# Fitting a minibinder to a basic surface on a glyoxalase-related protein

A surface that mixes lysines, arginines and histidines with threonines and exposed nonpolar side chains poses a chemical problem: a binder must cover the greasy patches while compensating each polar group for the water it loses. Here that surface belongs to a glyoxalase-related protein domain-containing protein from Enterobacterales, and the binder is an 88-residue minibinder.

Target: MSHTENNDNLLCTRIEALKLTAVQDSIKQVITGFVVEGQLDITQLKLHAHLLRKKLQAEGTTLKTTHAQELVACKHGFRNWQAAIVGLKP

Starting binder: MRYYAFDEDSGVLYLEADSAEEFVRKMLEYVYPEDEAKSPEEEAVEILRRGDMDVAPGYSFEDVLNASEEEMRRVVRELEEILRRLAQ

Co-folded model of the target and the binder:
Amino acid sequence: MSHTENNDNLLCTRIEALKLTAVQDSIKQVITGFVVEGQLDITQLKLHAHLLRKKLQAEGTTLKTTHAQELVACKHGFRNWQAAIVGLKP
Amino acid sequence: MRYYAFDEDSGVLYLEADSAEEFVRKMLEYVYPEDEAKSPEEEAVEILRRGDMDVAPGYSFEDVLNASEEEMRRVVRELEEILRRLAQ
Repeated sequence: MSHTENNDNLLCTRIEALKLTAVQDSIKQVITGFVVEGQLDITQLKLHAHLLRKKLQAEGTTLKTTHAQELVACKHGFRNWQAAIVGLKP
Repeated sequence: MRYYAFDEDSGVLYLEADSAEEFVRKMLEYVYPEDEAKSPEEEAVEILRRGDMDVAPGYSFEDVLNASEEEMRRVVRELEEILRRLAQ
């Protein structure tokens, strides 16, 4: 079973739920470039959410902090940001 | 009576809690301060004031989607008071 395909479907579903389909290609292009160093943790996901906001802002797209966090969580297979927080606790 | 954090534009639910104190605890784990001088409590207050997260009380999430602006402002003030106390 491909986790990457399931995560892509989860990410696209969340983009639609948040009403962000107009910038879906930009989100996917930026978010796929983020690299996890060592073990995945919530600190890295918070940084990636910040970077997603900054890179989209540079392209002229304003993304809410809450939206960026939701999308980064879904990229890694969590159903939402709260699930990532719980699942990545030490 | 529960507390709900959501995105009013899309209807997506972010957080729910059984008390204001539990809500604040969850919210402090939720946020990331982008400025080194800013505490998580300060970032949480900014998220509430900026409207990145709408907050309302209710018996269910369906109820809170119809909350009045006055009721939502009251809850935001309640949460901000708790957050300010924690930032001291």

All structures and binding outcomes below are computed rather than measured. Each variant is made from, and compared with, the best design so far, called the template.

## D7H

Does D7H, in the binder's first strand, undermine what the template already does well?

Result: Yes, predicted binding falls sharply. Binder Asp7 forms a salt bridge with target Lys64 and lies against target His67, hydrogen bonding to it. With histidine, the binder cannot be placed reliably, plausibly because a bulkier, mostly neutral ring cannot replace the carboxylate.

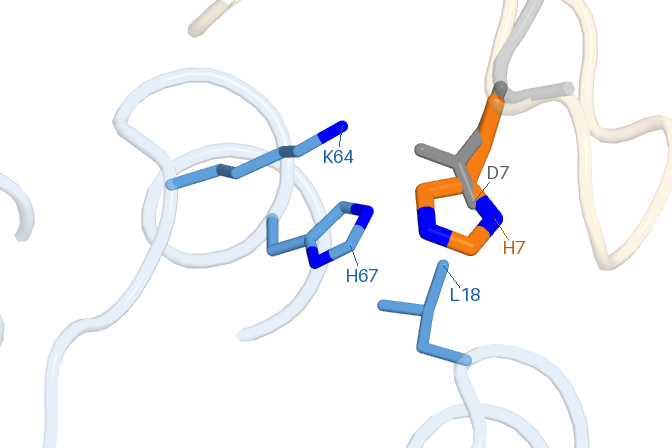
D7H near target Leu18, Lys64 and His67, with the old side chain gray, the new one orange and target residues blue. Dashes in these pictures mark polar contacts in a single prediction; some don't hold up in repeat predictions, and the text doesn't count them.

## L15Y

Suppose L15Y were present in the second strand. Would the design become a poorer binder?

Result: No, it is predicted to be a better one, and it becomes the template. Binder Leu15 rests against target Gln82, whereas the tyrosine only grazes it, so the contacts do not explain the gain.

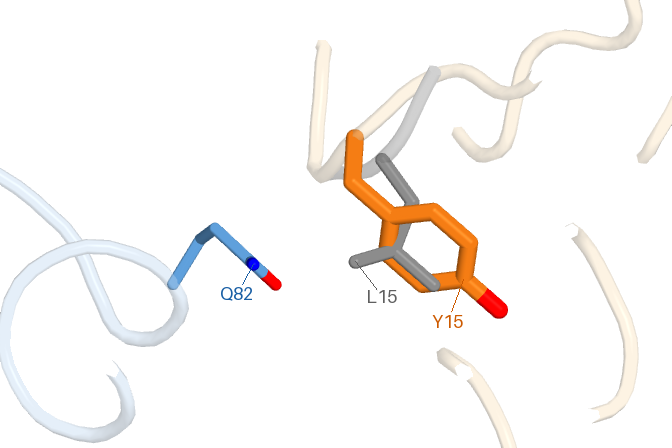
L15Y beside target Gln82.

## D7L/E34Q

After D7L/E34Q, does the binder attach better than before?

Result: No, it is predicted to attach far less well. In the template, binder Asp7 pairs with target Lys64, while binder loop residue Glu34 pairs with target Arg53 and leans on His50. The variant has no dependable docking geometry. Removing negative charge opposite a basic surface is a likely cause, though the substitutions cannot be judged separately.

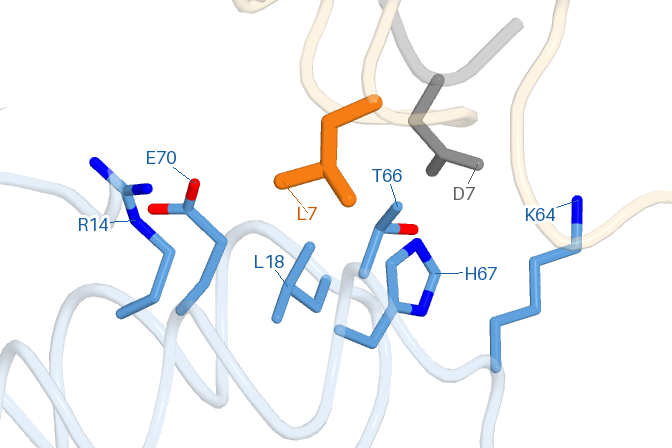
D7L with nearby target residues, including Leu18, Lys64 and His67.

## S10L/V31D

Would the loop variant S10L/V31D be preferred over the template for engaging the target?

Result: No, the template is predicted to bind much better. Binder Ser10 sits against target Leu18 and Lys19, and the backbone of binder Val31 hydrogen bonds to target Lys46. No trustworthy complex emerges for the variant, so crowding by leucine and a misplaced aspartate charge both remain possible causes.

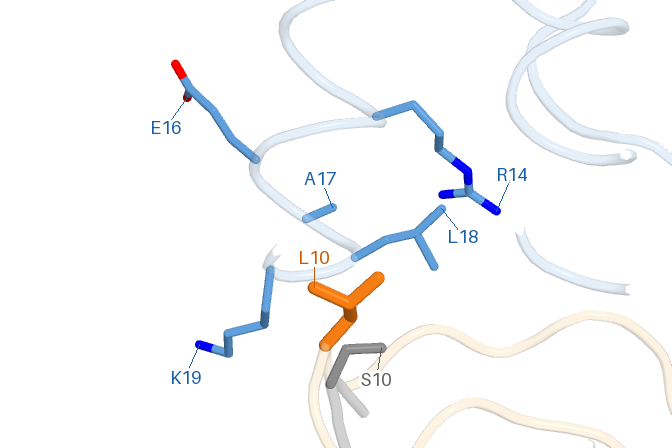
S10L near target Ala17, Leu18 and Lys19, with the variant overlaid on the template's pose.

## D9Q/Y30R

Should D9Q/Y30R be considered a gain-of-binding variant?

Result: No, it shows a large predicted loss. Binder Gln9 gives up the salt bridge that loop residue Asp9 makes with target Lys64. In the binder's first helix, Arg30 still lies against target Trp81 and Ile85, but lacks Tyr30's hydrogen bond to target Glu70 and its backbone bonds to Gln69 and Trp81. Either loss could matter, as could the shift toward positive charge.

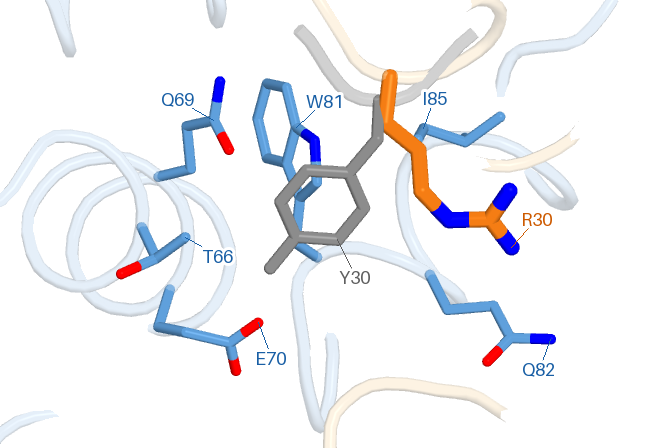
Y30R among target residues including Gln69, Glu70, Trp81 and Ile85.

## V31T/D52Y

Is binding worse or better with the loop substitutions V31T/D52Y?

Result: Much worse, by prediction. Binder Asp52 nestles against target Lys64, hydrogen bonds to the side chain and backbone of target Thr65, and bonds through its own backbone to target Thr66. Tyr52 keeps none of this, and binder Thr31 loses the backbone bond to target Lys46. Binder Glu34 now reaches target Thr65, suggesting that the whole binder shifts.

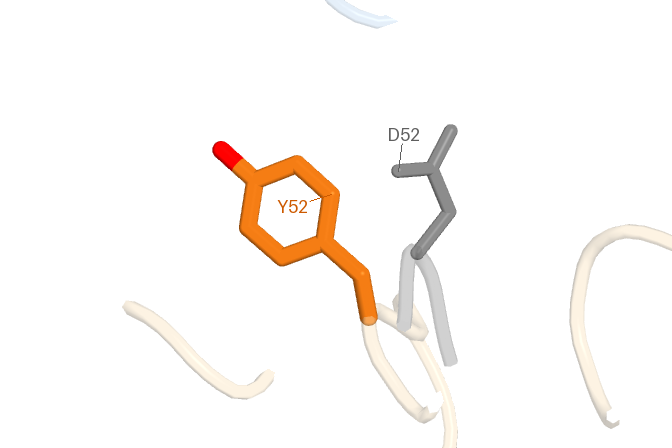
D52Y with the old binder overlaid on the new pose and no target residue close enough to draw.

## S10D

Does S10D undermine the template's hold on the target?

Result: Yes, predicted binding drops steeply. Binder Ser10 fits against target Leu18 and Lys19, but aspartate leaves the binder without a credible placement. Since the Leu10 variant also fares badly, this position may need a small, neutral residue, even with a lysine nearby.

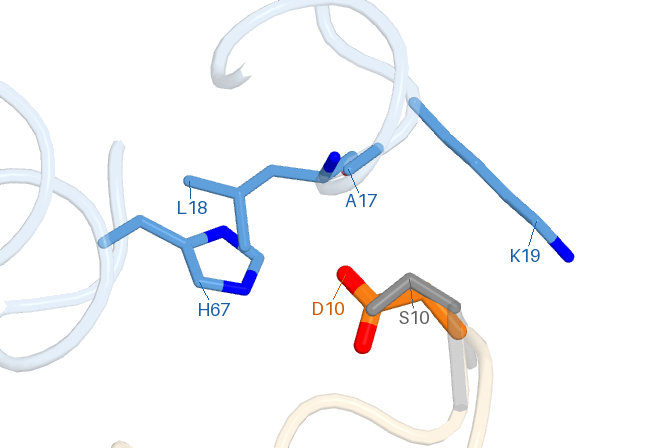
S10D near target Ala17, Leu18, Lys19 and His67.

## Y30N/E34D

Suppose Y30N/E34D were present. Would this be a poorer binder?

Result: Yes, it is predicted to be poorer. Binder Asn30 keeps the backbone bond to target Gln69 and hydrogen bonds to Trp81 and Gln82, but loses tyrosine's bond to Glu70 and its packing against Gln69 and Ile85. Binder Asp34 retains target His50 and Arg53 and adds a salt bridge to Lys54. The new polar contacts may not repay the lost aromatic surface, although Asp34 could carry its own cost.

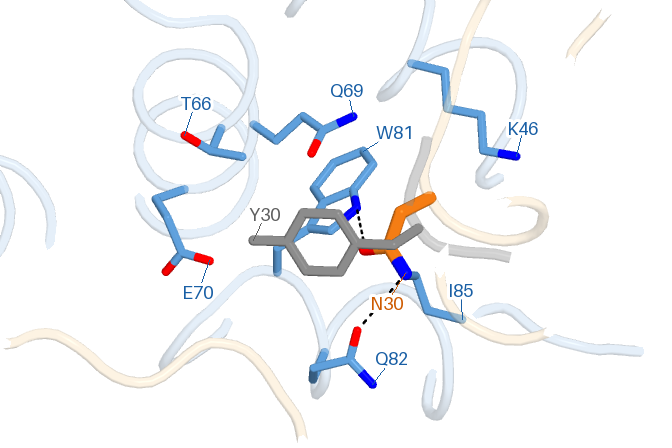
Y30N facing target residues including Gln69, Trp81, Gln82 and Ile85.

## M27L/D35E

Can you say whether the binder attaches better after M27L/D35E?

Result: Yes, it is predicted to attach better, and both substitutions join the template. Neither binder position 27, in the first helix, nor 35, in a loop, makes lasting contact with the target before or after. The contacts offer no explanation, and the effect may be indirect.

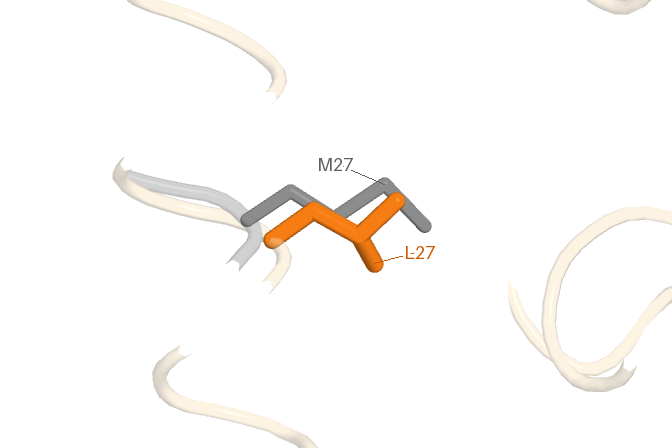
M27L, with no target residue close enough to draw.

## D7T

Would the D7T variant be preferred over the template?

Result: No, the template is expected to bind far better. Binder Asp7's links to target Lys64 and His67 give way to an uncertain placement. Threonine can hydrogen bond but has no charge, which suggests that polarity alone is insufficient here.

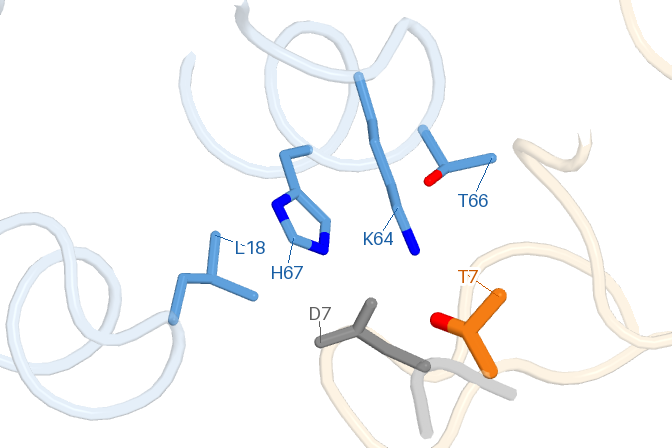
D7T near target Leu18, Lys64, Thr66 and His67.

## L27M/E34D

Should L27M/E34D count as a gain-of-binding variant?

Result: No, it loses predicted binding. In this template, binder Glu34 forms salt bridges with target Arg53 and Lys54. The shorter Asp34 keeps target Arg53 and His50 but loses Lys54, although it reaches that lysine in Y30N/E34D. Restoring binder Met27, which stays off the interface, may also contribute.

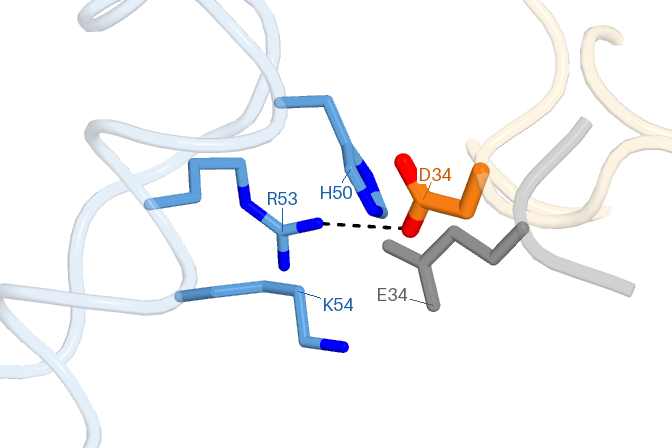
E34D beside target His50, Arg53 and Lys54.

## E36D/P57I

Is binding worse or better with E36D/P57I?

Result: Better, by prediction, and this variant becomes the template. Neither binder position holds onto the target before or after, and binder Glu34 stops resting on target His50, so contacts do not account for the gain. Isoleucine may suit the third strand better than proline, but the loop substitution E36D could equally be responsible.

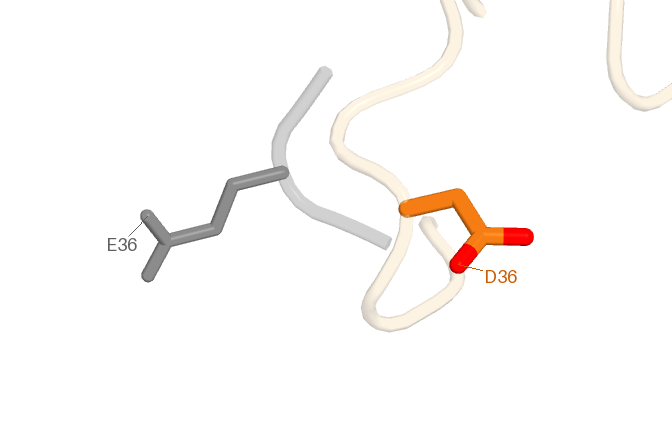
E36D with the old binder overlaid on the new pose and no target residue within drawing range.

## D7S

Does D7S undermine what the template does well?

Result: Yes, predicted binding is much weaker. Binder Ser7 only brushes target Lys64 and His67, losing aspartate's salt bridge and hydrogen bond. Binder Tyr14 picks up a bond to His67, apparently too little compensation. With small and large replacements alike faring badly, the missing carboxylate is the likeliest cause.

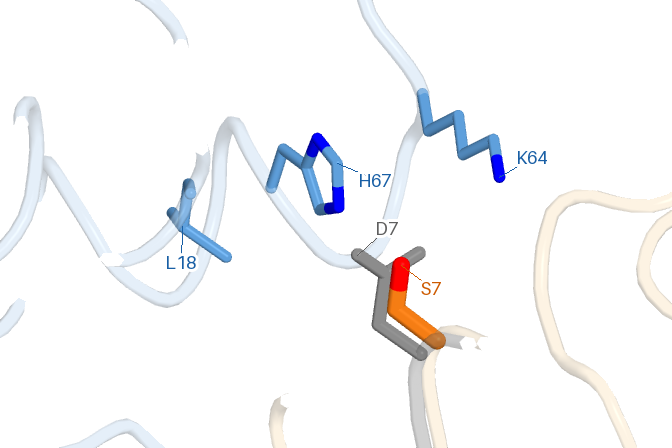
D7S near target Leu18, Lys64 and His67.

## R50N/D52K

Suppose the binder carried R50N/D52K. Would it bind more poorly?

Result: Yes, far more poorly in the prediction. In the second helix, binder Asn50 removes a positive charge near target Arg53 but forfeits Arg50's hydrogen bond to target Thr65. Binder Lys52 keeps only the backbone bond to target Thr66. Losing the bonds to Thr65 and placing a cation near target Lys64 probably outweigh any relief from repulsion.

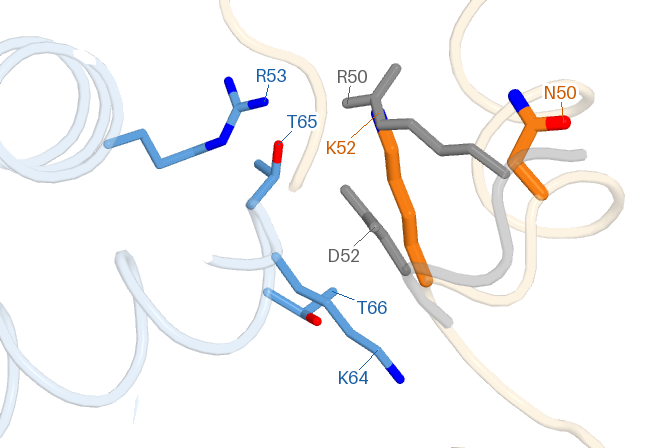
R50N/D52K with target Arg53, Lys64, Thr65 and Thr66.

## K26H/Y32S

After K26H/Y32S, does the binder attach better?

Result: No, predicted attachment is about as before, and the template stays. Binder residue 26 skims target Gln82 either way. Binder Ser32 gives up tyrosine's packing against target Lys46, Leu47 and His50, but binder Pro33 and Glu34 settle against Lys46 and His50 respectively, perhaps compensating.

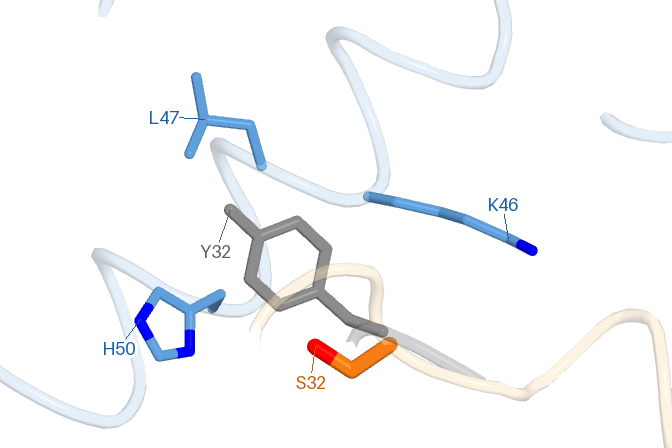
Y32S beside target Lys46, Leu47 and His50.

## V31E

Would V31E be preferred over the template for engaging the target?

Result: No, the template's computed binding is far better. Binder Glu31 loses valine's backbone hydrogen bond to target Lys46, and binder Glu29 loses its contacts with target Trp81 and Ile85. Valine may hold this loop in a shape that the more polar glutamate, aspartate and threonine do not support.

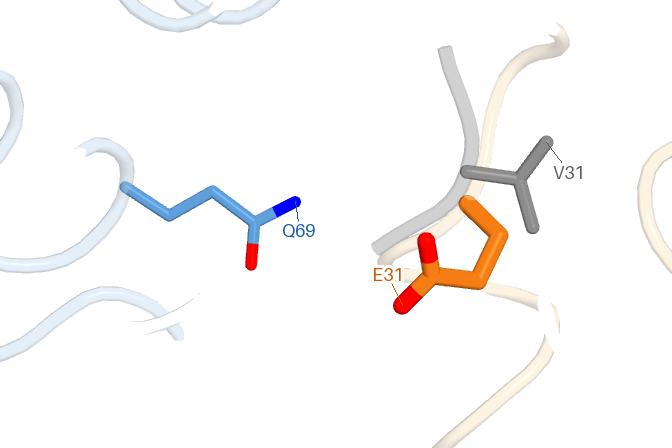
V31E near target Gln69.

## Y14S

Should Y14S, in the second strand, be considered a gain-of-binding variant?

Result: No, the predicted loss is large. Binder Tyr14 hydrogen bonds to target Thr66 and covers both Thr66 and Glu70. Serine keeps a hydroxyl but hardly reaches the target, and binder Tyr15 loses its packing against target Gln82. The ring probably supplies both reach and contact surface.

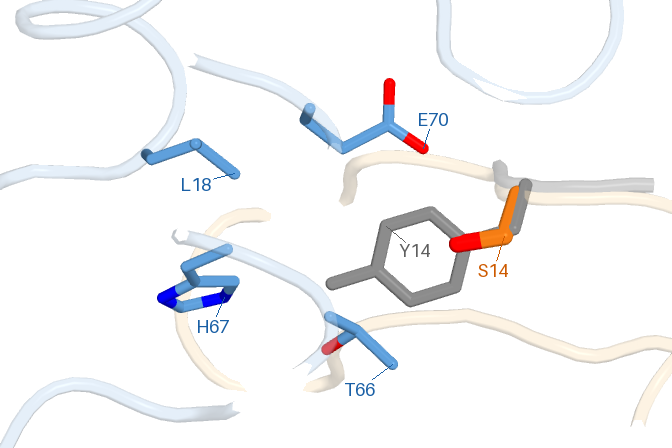
Y14S near target Leu18, Thr66, His67 and Glu70.

## What this target wants from a binder

The best design carries L15Y/M27L/D35E/E36D/P57I. It is predicted to bind far better than the starting binder, and its interface is modelled with confidence.

Final binder: MRYYAFDEDSGVLYYEADSAEEFVRKLLEYVYPEEDAKSPEEEAVEILRRGDMDVAIGYSFEDVLNASEEEMRRVVRELEEILRRLAQ

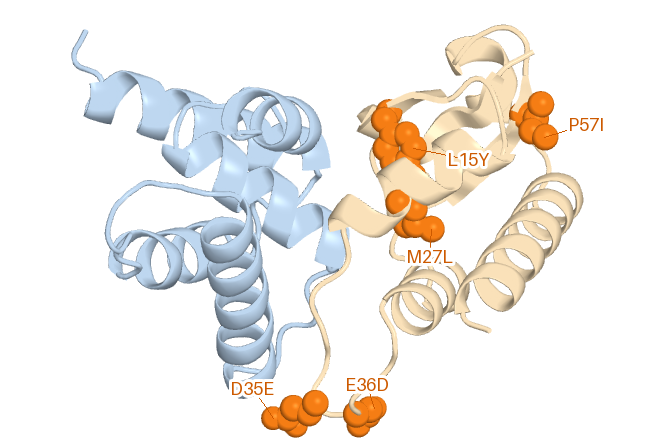
The final complex, with the target pale blue, the binder pale orange and side chains that differ from the start as orange spheres.

The predictions favor precisely placed carboxylates: binder Asp7 against target Lys64 and His67 and, on evidence from paired substitutions, binder Asp52 against target Thr65. They favor tyrosine at binder position 14, over target Thr66 and Glu70, and probably at 30, beside target Gln69 and Trp81. In the binder's loops they prefer a small, neutral Ser10 and a nonpolar Val31, while Tyr32 appears replaceable.

Designs are expected to suffer from neutralizing or reversing those aspartates, shrinking Tyr14, or adding acids at positions 10 and 31, basic though the site is. The predicted gains come from tyrosine at position 15 and from paired substitutions outside the contact surface, all of which leave the main interface residues in place.